# Nanobody variants against a Nocardia LppP/LprE family lipoprotein

The target is an LppP/LprE family lipoprotein from an unclassified Nocardia, possibly a single domain of it.

Target sequence: MTTNPAPVGSGHGLCFDLNSGLANSAIKSLAPTTNGGWNNPFASNDPISAGCDGVLSWMTVESGNIHPYIHILFFTNGTYLGTATSNPYPYTEITGKTTNTVTAQYKWTKANDALCCPSGGPSNVTFTLSGGKVVAKGQFPPSN

Starting nanobody, numbered sequentially along the chain: EVQLVESGGGLVQAGGSLRLSCVASGIIFSYKRMAWYRQPPGNERDWVATIRDDQSNYADSVKGRFTVSRDNAKNTLYLQMNSLEPEDTATYYCWDSFNDIWGQGTLVTVSS

Predicted starting complex, target first:
Amino acid sequence: MTTNPAPVGSGHGLCFDLNSGLANSAIKSLAPTTNGGWNNPFASNDPISAGCDGVLSWMTVESGNIHPYIHILFFTNGTYLGTATSNPYPYTEITGKTTNTVTAQYKWTKANDALCCPSGGPSNVTFTLSGGKVVAKGQFPPSN
Amino acid sequence: EVQLVESGGGLVQAGGSLRLSCVASGIIFSYKRMAWYRQPPGNERDWVATIRDDQSNYADSVKGRFTVSRDNAKNTLYLQMNSLEPEDTATYYCWDSFNDIWGQGTLVTVSS
């Protein structure tokens, strides 16, 4: 069990607590939506007991009803690192992490796809904590 | 290939309880967000609850009455519904949003 002080934004035994003031401030910093705001948060669950130094924590929030748009937000050791992308995307899932990495998959609709049936992707993107910043590797959904 | 099959619906008196199940195949539950939606007669599907790992979120209309859970060993998602009211009458669906796969639904009818 580590004796390191708990970082700002930690709680419930986790390096990042989605109910923290840090989490709330990060959500409030997002661009407003027309669809009832950013809600339905989920977060990474790295334990404080394993140490929080070098841990890349994530939170997802959603806007909309069916096929909601999703932002991924990153944190390390009490610091908000920003969003994975400037725009939110639908059809987004966090697929895993290591200590300093987070992986996600994206799908997207192509021309003539129904919303039920995105034919773009899946595309895997790896986010790595490097030098206090998040570095992304992989392809995000294309612009139209 | 992802398949979702709901069960456990039926007729129940107001104030009663019901437990819905959704058996899944082709899904790795440990990182997936899974959700319950419901479609009241003649209406659009409404979000009920979402679970990922050990974290869950609920629509305001069901908070405190409904509990979503899962059993990864059985590849099964559950919805425990307590203190049921006639407004809870709907077809209930489980949903994998990433694959956009819905189950067939299970009908819950709550009588006054």
């Amino acid at each position: 069990m580590t004796t390191n002080p708990a970082p700002v934004g930690s709680g419930h035994g986790l390096c990042f607590d989605l109910n923290s003031g840090l989490a709330n401030s990060a959500i409030k910093s997002l661009a407003p939506t027309t669809n009832g705001g950013w809600n339905n948060p989920f977060a990474s669950n790295d334990p404080i007991s394993a140490g929080c130094d070098g841990v890349l924590s994530w939170m997802t929030v959603e806007s909309g009803n069916i096929h909601p748009y999703i932002h991924i937000l990153f944190f390390t050791n009490g610091t908000y690192l920003g969003t994975a992308t400037s725009n939110p995307y639908p059809y987004t899932e966090i697929t895993g992490k290591t200590t300093n990495t987070v992986t996600a998959q994206y799908k997207w609709t192509k021309a003539n796809d129904a919303l039920c049936c995105p034919s773009g992707g899946p595309s895997n993107v790896t986010f790595t904590l490097s030098g206090g910043k998040v570095v992304a590797k992989g392809q995000f959904p294309p612009s139209n | 290939e992802v398949q979702l099959v709901e069960s456990g619906g039926g007729l129940v008196q107001a104030g009663g309880s019901l437990r819905l199940s959704c058996v899944a195949s082709g899904i790795i539950f440990s990182y997936k967000r899974m959700a319950w939606y419901r479609q009241p007669p003649g209406n659009e599907r409404d979000w009920v609850a979402t679970i990922r790992d050990d974290q869950s979120n609920y629509a305001d209309s069901v908070k405190g009455r409904f509990t979503v859970s899962r059993d990864n060993a059985k590849n099964t998602l559950y919805l425990q519904m307590n203190s049921l009211e006639p407004e809870d009458t709907a077809t209930y669906y489980c949903w994998d949003s990433f694959n956009d796969i819905w189950g067939q639904g299970t009908l819950v009818t709550v009588s006054s």

Every structure and binding outcome here comes from prediction, and none has been measured.

## N57K

Should N57K be adopted, the target is predicted to be held far more weakly. In the starting design, N57 of the binder's CDR2 lies against a target loop, where it touches and hydrogen-bonds to N40 and also bonds to the backbone of P41. The lysine variant cannot be placed reliably on the target, so its contacts are unknown. A short amide can both donate and accept hydrogen bonds at close range, and a long, charged lysine probably cannot reproduce that fit. The starting design remains the parent.

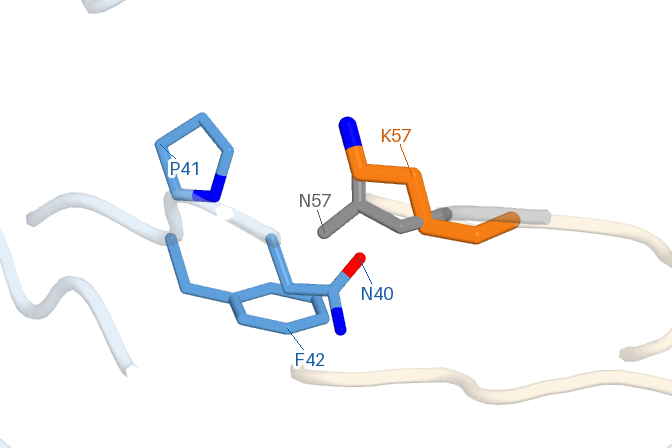
N57K beside target N40, P41 and F42, with the old side chain in gray, the new one in orange and target residues in blue. The close-ups each come from a single predicted structure, whose polar contacts are dashed; the text counts only contacts that most of the models share.

## F98N

Per the model, binding after F98N moves sharply downward relative to the parent. F98, in the binder's CDR3, rests on target Y91, T92, E93, Q105 and K107, a patch spanning two strands and their adjoining loops. With asparagine, no dependable binding arrangement emerges. The small polar amide likely covers too little of the surface that the phenyl ring occupies. F98 stays.

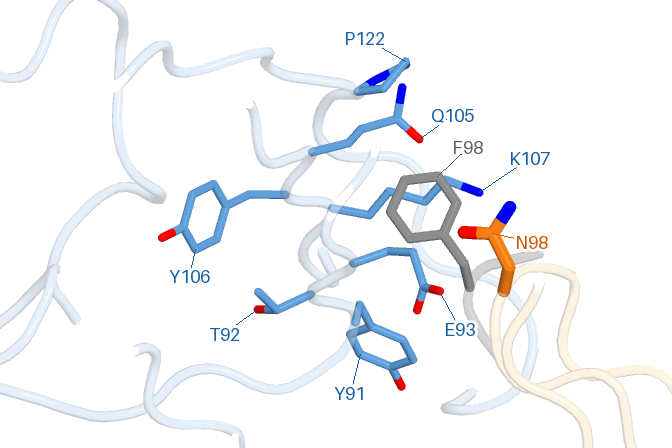
F98N with target Y91, T92, E93, Q105 and K107.

## F98T

Predicted affinity for the F98T variant goes down steeply. The modelled complex is again too uncertain to read contacts from. Threonine offers a methyl group, but it is short and branches next to the backbone, so it presumably cannot span the gap between target Y91 and K107 as the ring does. The parent is unchanged.

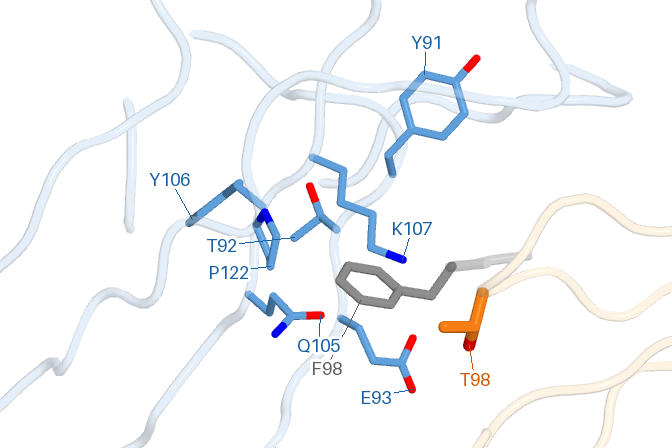
F98T among target Y91, T92, E93, Q105 and K107.

## F98E

With F98E, the binder is expected to hold the target much more weakly. Glutamate could in principle pair with target K107, but it also brings a negative charge toward target E93 and gives up the ring's broad nonpolar face. No trustworthy complex is available to separate these effects. Since the neutral replacements also fare badly, loss of the ring may be explanation enough. The substitution is dropped.

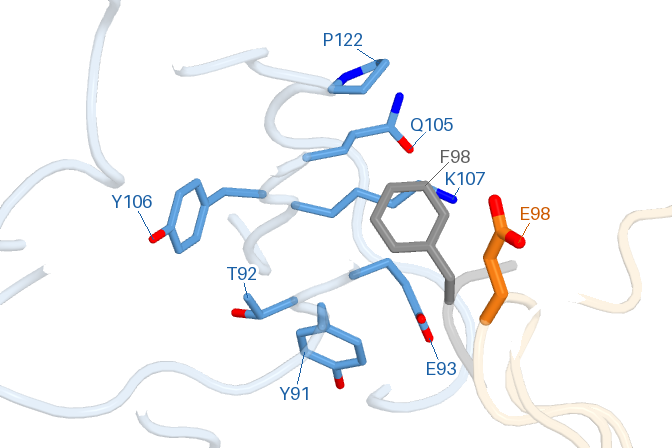
F98E near target Y91, E93, Q105 and K107.

## Q55I

Modelled binding after Q55I falls far below that of the parent. Q55, in the binder's CDR2, leans on target F42 and hydrogen-bonds to the backbone of target A43. The isoleucine variant has no well-defined placement. Although isoleucine could pack against a phenylalanine, its side chain cannot form hydrogen bonds, which suggests that glutamine's polar tip or its longer reach matters along this loop. Q55 is retained.

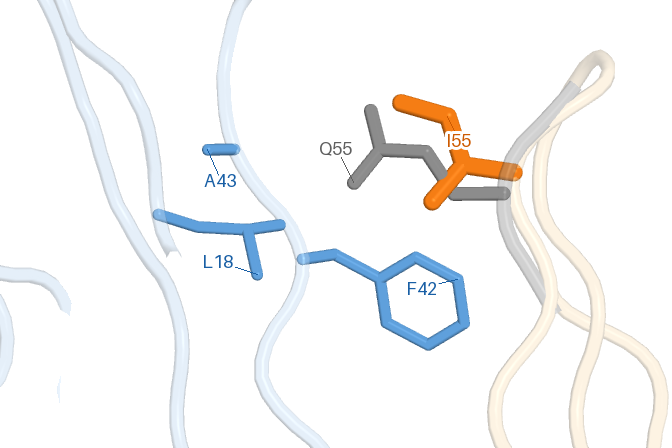
Q55I with target L18, F42 and A43.

## F98Y

Predicted affinity for the F98Y variant goes down, though less than for the earlier substitutions at this position. Y98 touches and hydrogen-bonds to target Q105, but no longer packs against Y91, T92, E93 or K107. Elsewhere, binder N57 gains contact with target F42, while binder R33, in CDR1, loses both its contact with F42 and its hydrogen bond to the target's T92 backbone.

Keeping an aromatic ring appears to limit the damage. Accommodating the hydroxyl may nevertheless pull the ring off its seat, and one new hydrogen bond does not seem to repay the lost packing. The starting design is still the parent.

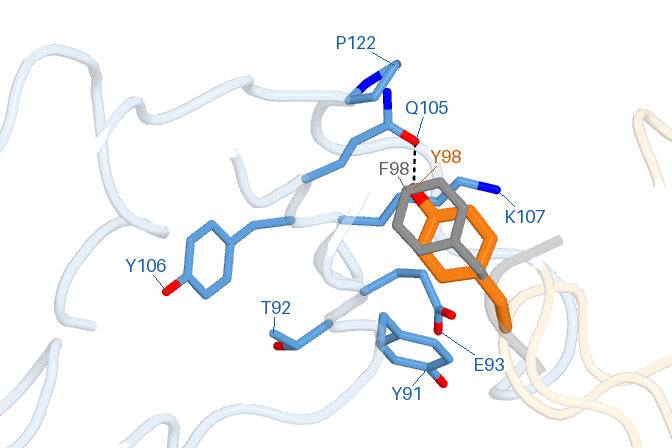
F98Y with target Q105 and nearby Y91, T92, E93 and K107.

## R52I

Should R52I be adopted, the model expects the target to be held more tightly. R52, in the binder's CDR2, packs against target F42 and W58, forms a salt bridge with E93 and hydrogen-bonds to the I94 backbone. Of these partners, I52 keeps only F42.

The binder's CDR1 contacts change as well. Y31 gains target I94 and G96, and K32 forms a salt bridge with target E93. R33 loses its own salt bridge to E93, along with its F42 contact and its bond to the T92 backbone. One reading is that a compact hydrophobic residue serves F42 well enough, while removing the long arginine lets CDR1 settle along the target strand and supply another partner for E93. A residue with many contacts can thus be replaceable when its neighbors take over. R52I becomes the parent.

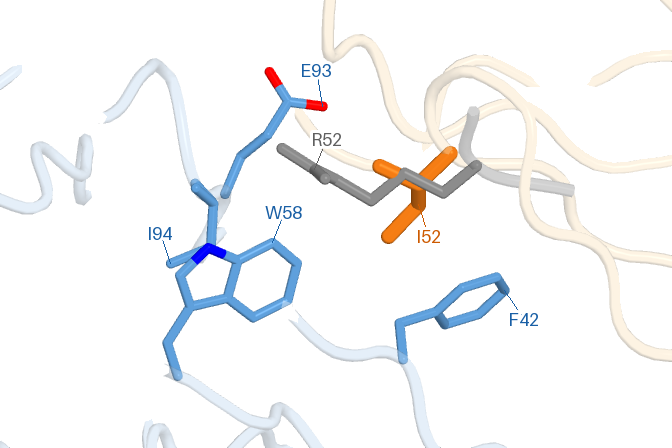
R52I with target F42, W58, E93 and I94.

## K32T

Per the model, K32T moves binding a long way downward from the R52I parent. Binder K32 lies against target E93 and provides the salt bridge that R52 and R33 made in the starting design. The threonine variant gives no credible complex. Being short and neutral, threonine probably leaves that carboxylate without a positive partner at the interface. K32 is kept.

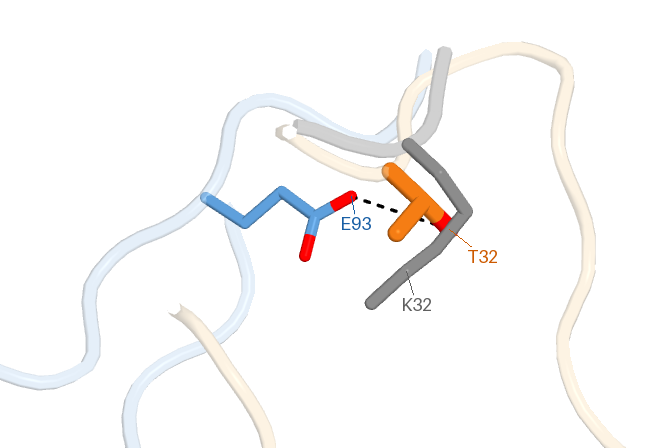
K32T next to target E93.

## I52S on the R52I parent

Predicted affinity for the I52S variant drops substantially. Binder I52 packs against target F42, whereas with serine the binder's position on the target is unresolved. This argues against the idea that R52I helps merely by making room. Arginine and isoleucine both offer a stretch of hydrocarbon to the aromatic ring, and serine has very little. R52I remains the parent.

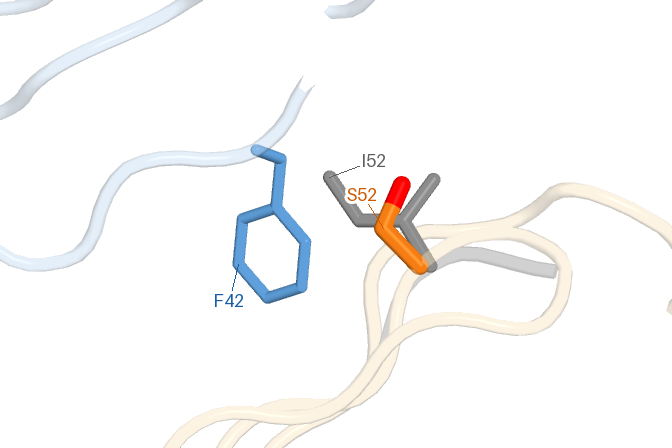
I52S next to target F42.

## D100S

With D100S, the target is predicted to be held far more tightly. D100, in the binder's CDR3, hydrogen-bonds to target H67 and packs against H67 and C116, both in loops. S100 gives up H67, stays against C116 and gains a hydrogen bond to the C116 backbone. Binder W95, also in CDR3, gains a bond to the backbone of target I66, and binder N57 trades its hydrogen bond with target N40 for packing.

A small neutral hydroxyl plausibly fits closer to the target backbone and costs less to remove from water than a carboxylate. That could let CDR3 seat better, consistent with the new bond from W95. The parent is now R52I+D100S.

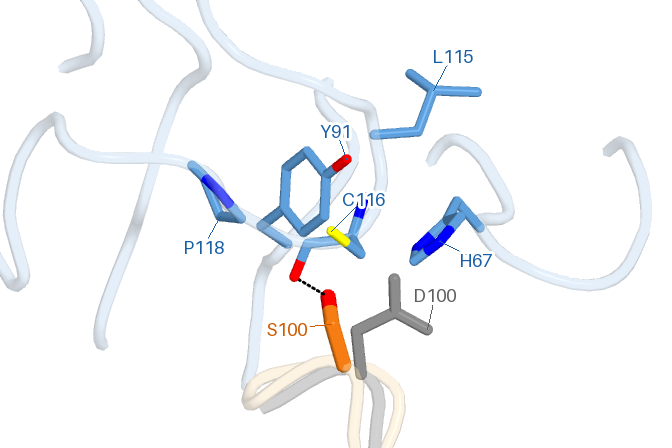
D100S with target H67, Y91, L115, C116 and P118.

## Y31I

Computed binding after Y31I moves steeply downward from the parent. Y31, in the binder's CDR1, covers target W58 and the strand segment I94, T95 and G96. I31 only grazes I94 and T95. Hydrophobicity alone seems insufficient here, since a flat ring can lie across a strand and reach the tryptophan, while a shorter, branched side chain falls short. Y31 stays.

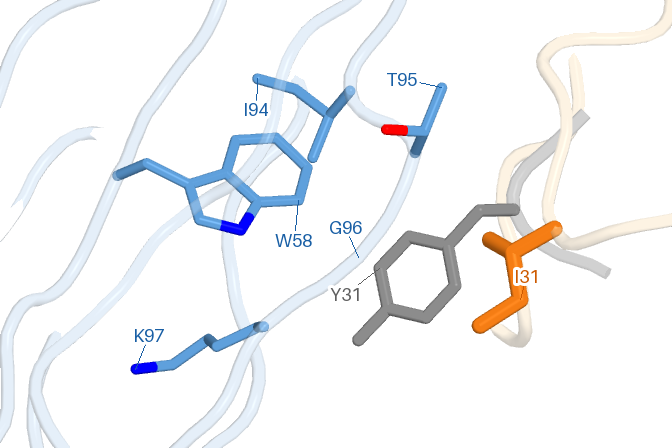
Y31I with target W58, I94, T95, G96 and K97.

## I52S on the R52I+D100S parent

Predicted affinity for the I52S variant goes down sharply in this background too. This time the contacts can be read, and S52 still touches target F42. Binder R33 gains a hydrogen bond to target T60, and binder D96 is no longer close to the like charge of target E93. However, binder W95 loses its bond to the target's I66 backbone and its packing against H67.

Serine probably gives F42 a much smaller nonpolar surface than isoleucine does, and the changes in CDR3 suggest that the effect spreads across the interface. Easing a charge repulsion evidently does not compensate. I52 is retained.

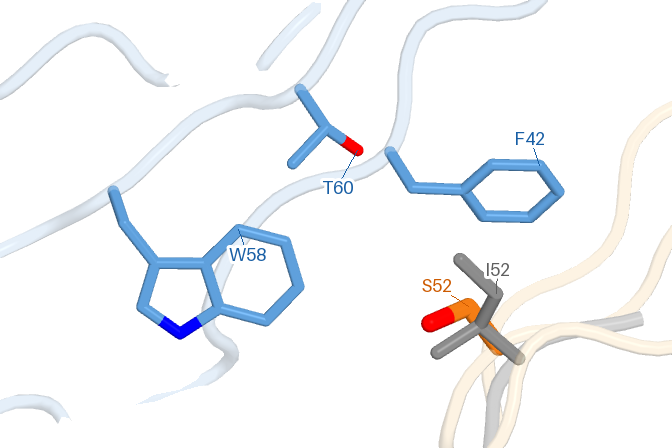
I52S with target F42, W58 and T60.

## I51Q

Should I51Q be adopted, a tighter hold on the target is predicted. Position 51, in the binder's CDR2, only brushes target F42 as either isoleucine or glutamine, and no other contacts change. The contacts therefore do not explain the gain, and an effect on the shape of CDR2 is only conjecture. The substitution is carried forward, making R52I+D100S+I51Q the parent.

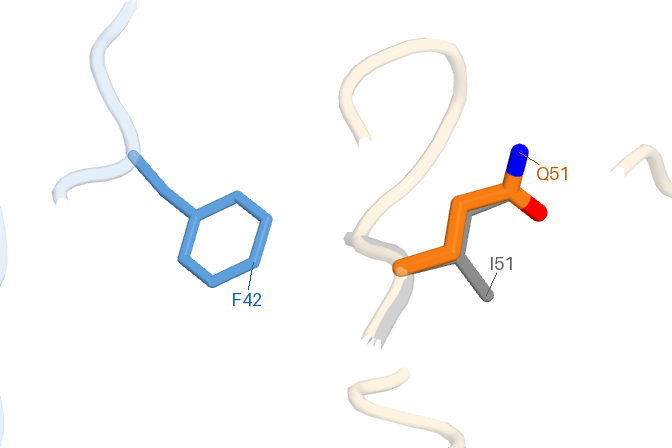
I51Q near target F42.

## F98L

Per the model, binding after F98L moves far downward relative to the parent. Binder F98 now packs against target Y91, T92, E93, Q105, Y106 and K107, with a backbone hydrogen bond to K107. Leucine keeps the first four but loses Y106 and both interactions with K107. The binder also shifts on the target, and its framework residue W47 loses contact with target N40.

Even a sizeable hydrophobic side chain apparently cannot fill this site. Taken with the other variants at position 98, this points to a need for the size and flat shape of an unsubstituted phenyl ring. F98 is kept.

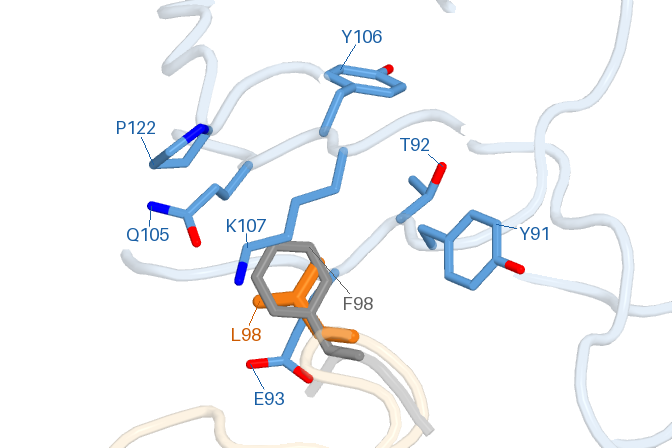
F98L with target Y91, T92, E93, Q105, Y106 and K107.

## Y31R

Predicted affinity for the Y31R variant goes down. In place of tyrosine's packing on target W58, I94, T95 and G96, R31 makes only glancing contact with E93 through G96. It forms no salt bridge with E93, and binder R33 stops packing against that residue. The loss is smaller than that seen for Y31I on the earlier parent, perhaps because arginine has more reach, but neither side chain reproduces the ring's coverage. The parent stands.

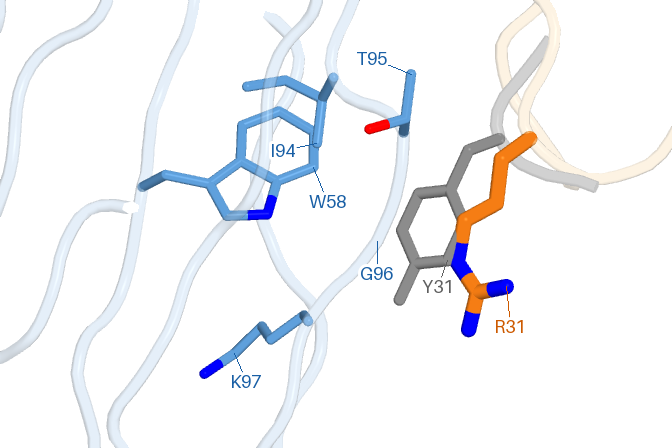
Y31R with target W58, I94, T95, G96 and K97.

## Final design: I51Q+R52I+D100S

The best design overall carries I51Q+R52I+D100S. It is predicted to bind far better than the starting nanobody, and its interface is modelled with confidence.

Final sequence: EVQLVESGGGLVQAGGSLRLSCVASGIIFSYKRMAWYRQPPGNERDWVATQIDDQSNYADSVKGRFTVSRDNAKNTLYLQMNSLEPEDTATYYCWDSFNSIWGQGTLVTVSS

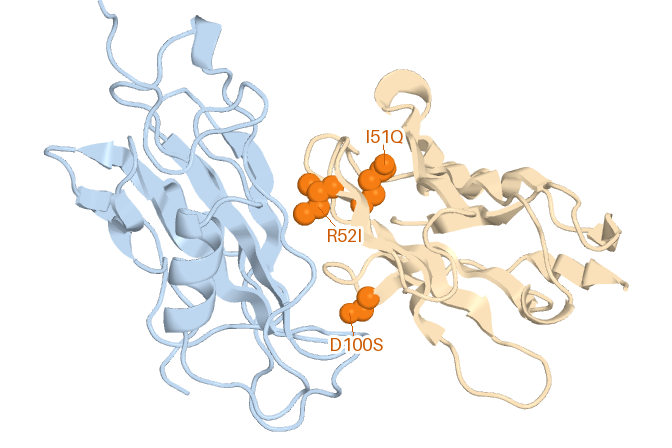
The final complex, with the target in pale blue, the binder in pale orange and side chains that differ from the start as orange spheres.

## What this target wants from a binder

The predictions favor two aromatic anchors on the binder: phenylalanine at 98 for the target patch from Y91 to K107, and tyrosine at 31 across target W58 and I94 through G96. Between them, target E93 appears to need a positive partner, supplied by binder K32.

Around target F42, the models prefer a compact hydrophobic residue at binder position 52, with Q55 and N57 hydrogen-bonding to the backbone of the same target loop. Glutamine is favored over isoleucine at 51 for reasons that remain unclear. At binder position 100, a small neutral serine that bonds to the target's C116 backbone is strongly favored over aspartate.

Other binder contacts were never varied, so their side-chain preferences are untested. These include R33 with target E62, N99 with target K107, and Y37, W95 and W102 around target I66.

The predictions argue against nonaromatic residues at binder positions 31 and 98, an added hydroxyl on the ring at 98, shrinking 52 to serine, removing the charge at 32, and replacing the amides at 55 and 57 with isoleucine and lysine, respectively.